A binder for this cysteine hydrolase from Bacillales had to cover exposed aromatic side chains while accommodating the charged groups and backbone atoms around them. An interface ranking from a model that predicts structures underlay every effect described here, so structures and outcomes alike were computed rather than measured.

Target sequence: MRGQNEDVPDSALLILDIQKDFVGNEARMPIAKNQVSPMIDSINSIIKKADMAEIPIIYVGNEFEKKQFFSNWFRNRAALKGSVGAELDERLQIVNKVYFPKKQGDALSNAQLVNYLNNRSIKHLIIAGVFTEGCVTATAKGALRKKFKVTVIRDAVASATDKKREASIKKLSTNGILVLNSSELFQ

Starting design, a 64-residue minibinder: MFTKEEVRELGKEQLAKYPLSGKSKRKVLKIYFKESDKAMKIKNPTKEEIDEAVDFLVWWYADD

Predicted structure:
Amino acid sequence: MRGQNEDVPDSALLILDIQKDFVGNEARMPIAKNQVSPMIDSINSIIKKADMAEIPIIYVGNEFEKKQFFSNWFRNRAALKGSVGAELDERLQIVNKVYFPKKQGDALSNAQLVNYLNNRSIKHLIIAGVFTEGCVTATAKGALRKKFKVTVIRDAVASATDKKREASIKKLSTNGILVLNSSELFQ
Amino acid sequence: MFTKEEVRELGKEQLAKYPLSGKSKRKVLKIYFKESDKAMKIKNPTKEEIDEAVDFLVWWYADD
């Protein structure tokens, strides 16, 4: 079963912030409703592809601290550490236990994640998740600064509105980030 | 501890880092001033919190 895509040895798939407070029915800081199911379906598709190709799959979630009152005020207290809202959404396929929390937009602000990637000689990050205009963009830019090749999966990202999603994808593609559809991944 | 004026200026500083249109910056800043004034009645922010708040408002409300 393994070995169907043997030409991606230094890639890792990052799944950003697929948490109940962003994608759930009672989300405190929701993405656009029409984007939820299609995005999760696409994410699960690329998780399956990456798992079959033996590519590391890494889950990331916001775990904001309650003591950060001011920041939490603006985020409507979304994704507080230990809350139900910070839990990964149950529709997300979980194929391993590789998870890293973050408290900033750029997932690579977590040094343990950076160490994990370097220890495995990863050179290419494939990014999916939410918000396209937020954490996805911040992480993609941070990855470029750290000299990673970066791919964002168009149908596996979501935003507060369709307009923001399209604008953010356009900016990513004009800033040296490869944008692919999930169907194109590992072709 | 920051004064209200300092919180406003630090927020403007962070917002200036984004390549947004003047219209988008004014929209974000208007919301930031209003909401930061309310939040400060309860607790004074750190610089990190100010930066995070502005980043969030850009993500959520900027149209660029």
């Amino acid at each position: 079963m393994r070995g169907q895509n043997e030409d991606v040895p230094d890639s890792a798939l990052l799944i950003l912030d697929i948490q109940k407070d962003f994608v759930g029915n009672e989300a405190r800081m929701p993405i656009a409703k029409n984007q939820v199911s299609p995005m999760i379906d696409s994410i699960n598709s690329i998780i399956k592809k990456a798992d079959m190709a033996e590519i590391p799959i890494i889950y990331v979630g916001n775990e904001f601290e309650k003591k950060q009152f001011f920041s939490n005020w603006f985020r409507n207290r979304a994704a507080l550490k230990g809350s139900v809202g910070a839990e990964l959404d149950e529709r997300l396929q979980i194929v391993n236990k590789v998870y890293f929390p973050k408290k900033q937009g750029d997932a690579l602000s977590n040094a343990q994640l950076v160490n994990y990637l370097n220890n495995r000689s990863i050179k290419h990050l494939i990014i999916a998740g939410v918000f396209t205009e937020g954490c996805v963009t911040a992480t993609a830019k941070g990855a470029l600064r750290k000299k990673f090749k970066v791919t964002v999966i168009r149908d596996a990202v979501a935003s507060a509105t369709d307009k923001k999603r399209e604008a953010s994808i356009k900016k990513l593609s004009t800033n040296g980030i490869l944008v692919l559809n999930s169907s194109e991944l590992f072709q | 501890m920051f004064t209200k004026e300092e919180v406003r200026e630090l927020g403007k500083e962070q917002l200036a880092k984004y390549p947004l249109s003047g219209k988008s910056k004014r929209k974000v800043l208007k919301i930031y001033f209003k909401e930061s004034d309310k939040a400060m009645k309860i607790k004074n922010p750190t610089k990190e919190e100010i930066d995070e708040a502005v980043d969030f408002l850009v993500w959520w409300y900027a149209d660029d």

In the starting model, the binder's second and third helices and the loop between them enclosed the target's F69, F70, W73 and F74. Its C-terminal end reached toward the target's M29, F131 and K164. Each round edited the working design, the best one up to that point, and was compared with it.

Round 1 changed F to H at position 56, in the third helix, where F56 lay against the target's M29, F74 and R75. After this edit, the predicted affinity was about the same, and F56 was kept. The histidine left R75 but hydrogen-bonded to the backbone of F74, perhaps trading some packing for a polar contact.

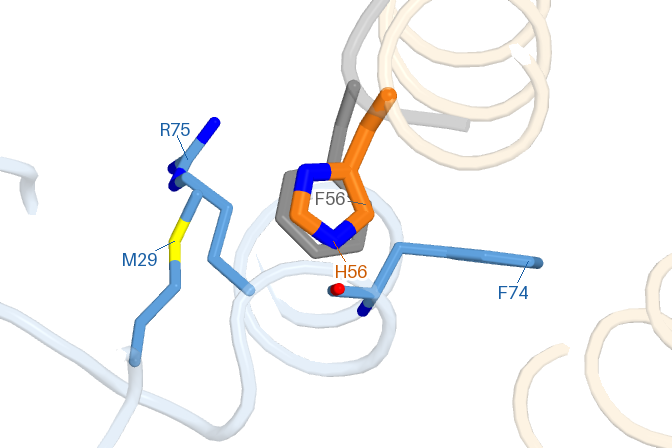
F to H at position 56 beside the target's M29, F74 and R75, with the old side chain gray, the new one orange and target residues blue. Dashes in these pictures mark polar contacts in a single prediction; the text follows the consensus of the predictions, so the two can differ.

Round 2 changed A to V at position 39, in the second helix, facing the target's F70 and W73. Once this edit was made, the modelled interaction was essentially preserved, and A39 stayed. Valine also reached the target's F69, suggesting room for a slightly larger group but little reward for it.

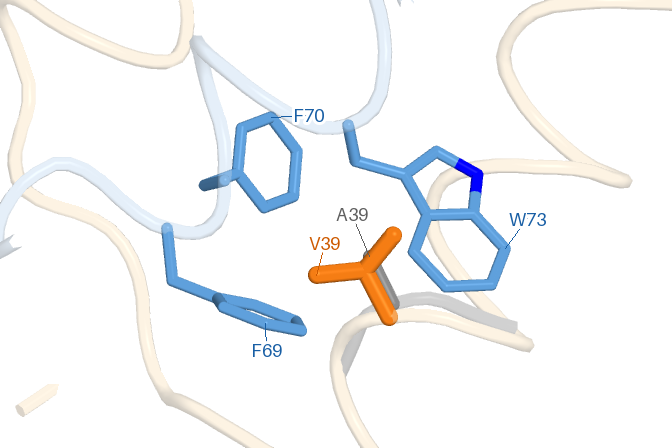
A to V at position 39, with the target's F69, F70 and W73.

Round 3 combined E to D at position 35, I to D at position 42 and Y to T at position 61. E35 had hydrogen-bonded to the target's W73 and rested on F74, I42 had covered F69 and W73, and Y61 had grazed K164. This variant was predicted to bind far worse and was dropped. No reliable placement emerged. A shortened acid at 35 or a charge beside the aromatic rings could have been responsible, but the edits were not separated.

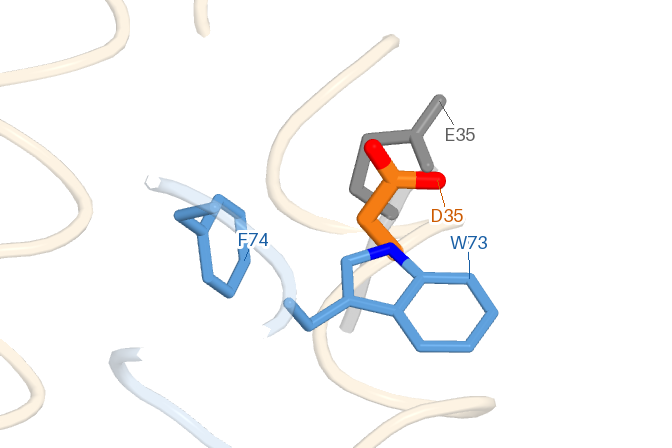
E to D at position 35, with the target's W73 and F74.

Round 4 changed E to K at position 35 alone, replacing the second-helix partner of the target's W73 and F74. After the edit, the computed affinity was lower, and E35 remained. Lysine still touched F74 but made no bond to W73, probably because a protonated amine cannot accept a hydrogen bond from the indole as a carboxylate can.

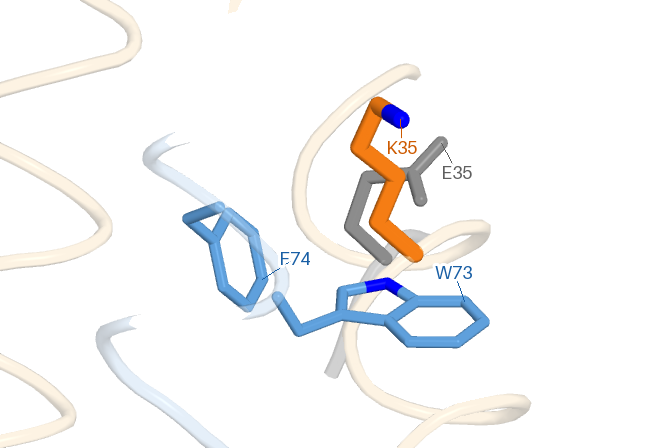
E to K at position 35, with the target's W73 and F74.

Round 5 made three edits: E to Y at position 35, S to K at position 36 and L to E at position 57. Besides E35's contacts with the target's W73 and F74, S36 had touched F70 and L57 had touched F74. Once these were made, the predicted interaction was severely undermined, and the variant was discarded. Its position on the target was uncertain. Two new charges against phenylalanines, along with the loss of E35, plausibly contributed.

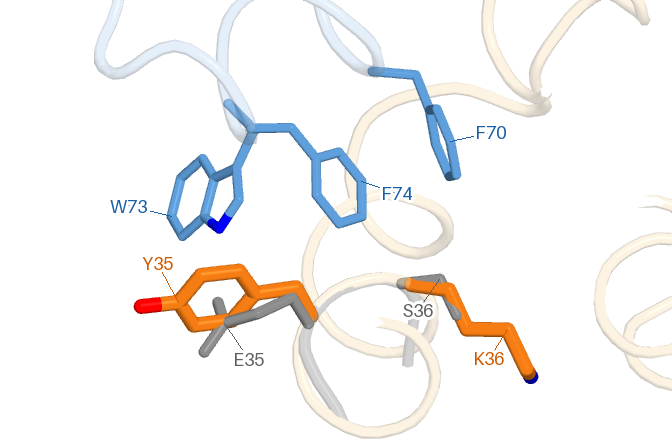
E to Y at position 35 and S to K at position 36, with the target's F70, W73 and F74.

Round 6 changed E to M at position 35, again beside the target's W73 and F74. The variant was expected to bind worse and was not adopted. Methionine contacted both rings and bonded to W73 through its own backbone, while the binder's W59 gained a hydrogen bond to the backbone of the target's E133. As with lysine, the result suggested that glutamate's side-chain hydrogen bond was hard to replace.

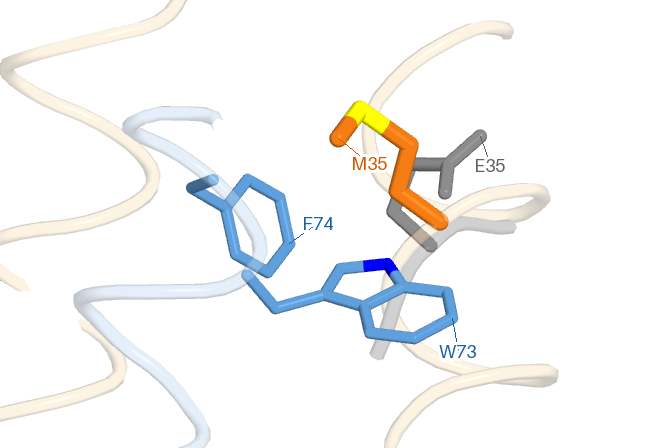
E to M at position 35, with the target's W73 and F74.

Round 7 changed W to R at position 60, late in the third helix. W60 had lain against the target's M29, F131 and A160, its backbone bonded to K164. After this edit, the predicted affinity was much higher, and the variant became the working design. Arginine retained only the M29 contact, so the contacts did not explain the gain. The bulky indole may have fitted poorly there.

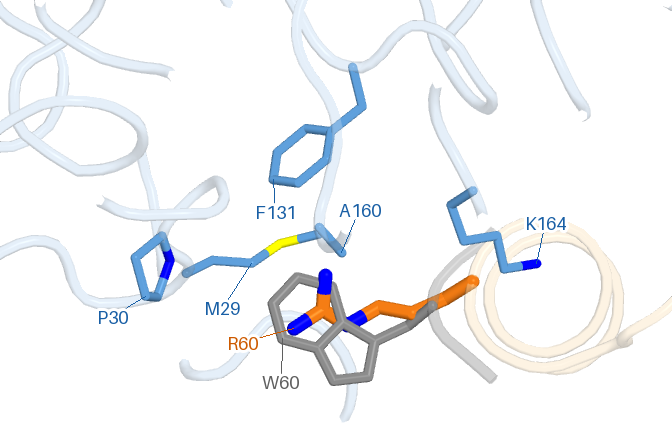
W to R at position 60, with the target's M29, P30, F131, A160 and K164.

Round 8 combined I to P at position 42, W to M at position 59 and Y to H at position 61. I42, in the loop, had covered the target's F69 and W73. W59 by then touched M29, F131, E133 and G134, with a backbone bond to K164, which Y61 only brushed. Once these edits were made, the modelled interaction was strengthened, and all three were carried forward. P42 kept F69, M59 kept E133, G134 and the backbone bond, and H61 remained peripheral. The binder's V7 and M40 newly met the target's F70, and A39 met F74. The binder may have settled more closely around these rings, though no single edit could be credited.

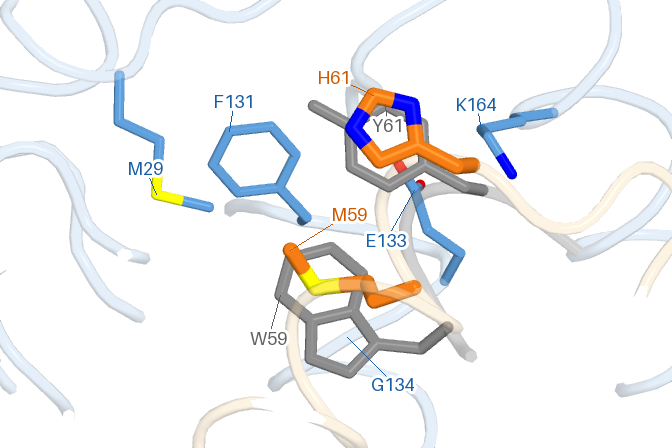
W to M at position 59 and Y to H at position 61, with the target's M29, F131, E133, G134 and K164.

Round 9 changed A to M at position 62, in the tail, whose backbone bonded to the target's K164. This variant was predicted to bind worse and was set aside. The bond persisted and the binder's D63 gained salt bridges to the target's K163 and K164, but A39 lost F74. A gain at the edge may have come at the expense of central packing.

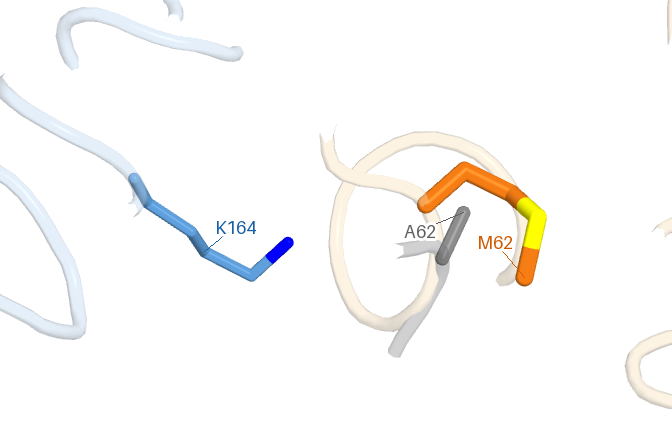
A to M at position 62, with the target's K164.

Round 10 combined Y to E at position 32, E to Y at position 52 and M to I at position 59. Y32 had leaned on the target's F70 and F74, E52 had hydrogen-bonded to S71 and paired with R75, and M59 had contacted E133, G134 and K164. After these edits, the computed affinity was far lower, and none was kept. The model found no dependable pose. Losing an aromatic contact and a salt bridge together was a plausible cause.

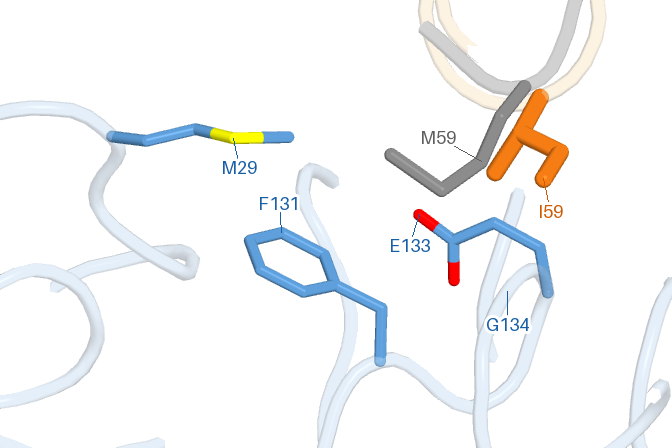
M to I at position 59, with the variant laid onto the earlier design's pose beside the target's M29, F131, E133 and G134.

Round 11 changed K to R at position 38, in the second helix against the target's W73. Once this edit was made, the predicted interaction held about level, and K38 stayed. Arginine made the same contact, suggesting that either long, cationic side chain suited the indole.

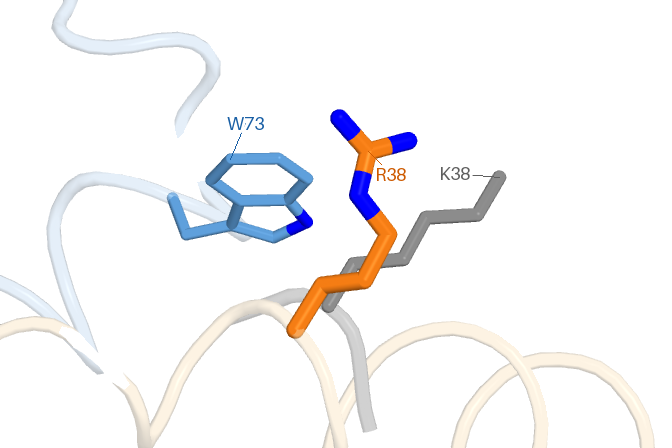
K to R at position 38, with the target's W73.

Round 12 combined P to S at position 42, E to Y at position 52 and L to M at position 57. These residues had contacted, respectively, the target's F69, its S71 and R75, and its F74. The variant was expected to bind far worse and was rejected. S42 had no stable contact, Y52 replaced the salt bridge with a hydrogen bond to R75, and M57 kept F74. The binder's Y32 and E49 lost F70 packing and an F70 backbone bond, respectively, and A39 lost F74. The hold on the aromatic patch had apparently loosened, through edits that could not be told apart.

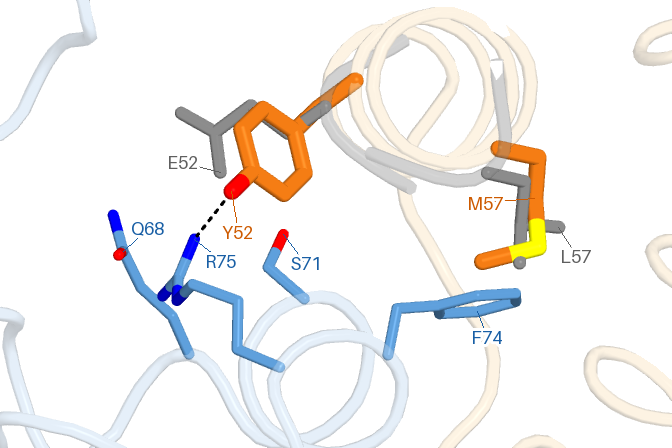
E to Y at position 52 and L to M at position 57, with the target's Q68, S71, F74 and R75.

Round 13 combined E to S at position 49, H to Y at position 61 and D to Y at position 63. E49, in the third helix, had touched the target's Q68 and F70 and bonded to the backbone of F69, F70 and S71. H61 and D63 had only skimmed K164 and K163. After these edits, the predicted affinity was lower, and the working design stood. Serine kept only the F70 packing, and both tyrosines stayed marginal. The missing backbone bonds were the likeliest cause, although that edit was not isolated.

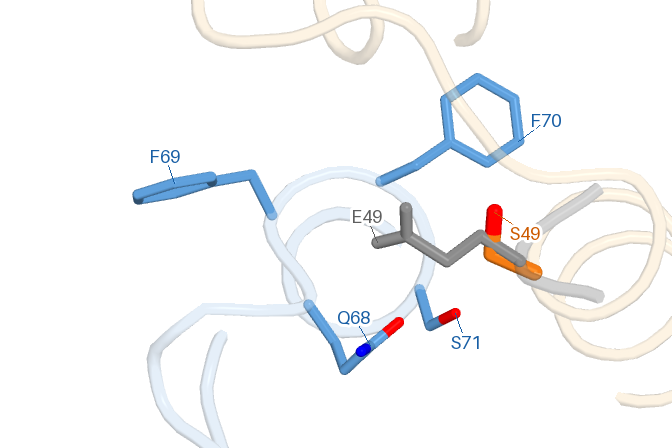
E to S at position 49, with the target's Q68, F69, F70 and S71.

Round 14 changed R to Y at position 60, where arginine now only lightly touched the target's M29, P30, F131, A160 and K164. Once this edit was made, the modelled interaction was about unchanged, and R60 was retained. Tyrosine packed against M29, F131 and A160 and bonded to the P30 backbone, while the binder's E49 lost its bond to the target's S71. The gain in round 7 therefore probably owed more to removing tryptophan than to adding charge.

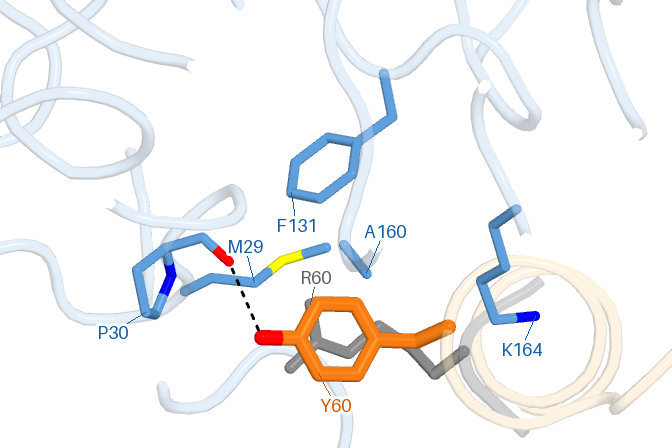
R to Y at position 60, with the target's M29, P30, F131, A160 and K164.

Round 15 combined E to L at position 35, P to L at position 42 and E to F at position 49. E35 had bonded to the target's W73, P42 had rested on F69, and E49 had bonded to the backbone from F69 to S71. This variant was predicted to bind far worse and was dropped. It could not be placed with confidence, possibly because both glutamates gave way to side chains unable to accept hydrogen bonds.

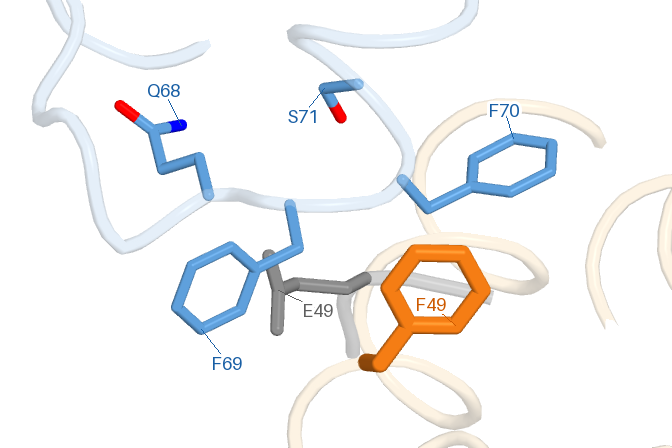
E to F at position 49, with the target's Q68, F69, F70 and S71.

The best design overall came from round 8 and carried P42, M59, R60 and H61. Its interface was modelled with confidence, and it was predicted to bind far better than the start.

Final design: MFTKEEVRELGKEQLAKYPLSGKSKRKVLKIYFKESDKAMKPKNPTKEEIDEAVDFLVMRHADD

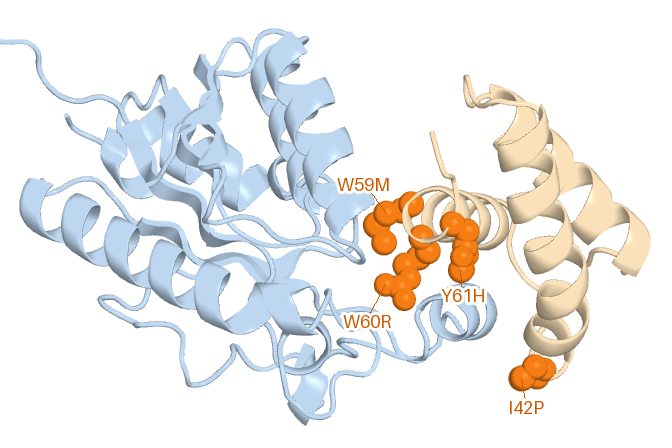
The final complex, with the target pale blue, the binder pale orange and side chains that differ from the start as orange spheres.

The predictions favored largely nonpolar cover for the target's F69, F70, W73 and F74, supplied by the binder's Y32, A39, P42, A53, F56 and L57. Three binder glutamates bordered that cover: E35 for the target's W73, E49 for the backbone from F69 to S71, and E52 for S71 and R75. Single edits supported E35, whereas support for the other two came only from combined edits. V at 39, H at 56 and R at 38 were tolerated without benefit. Near the C-terminus, the predictions favored R or Y over W at 60, alanine over methionine at 62, and M59 as part of a combined edit. They argued against replacing the three glutamates, against combinations that put new charges on the aromatic patch, and against assuming that more contacts meant a higher predicted affinity.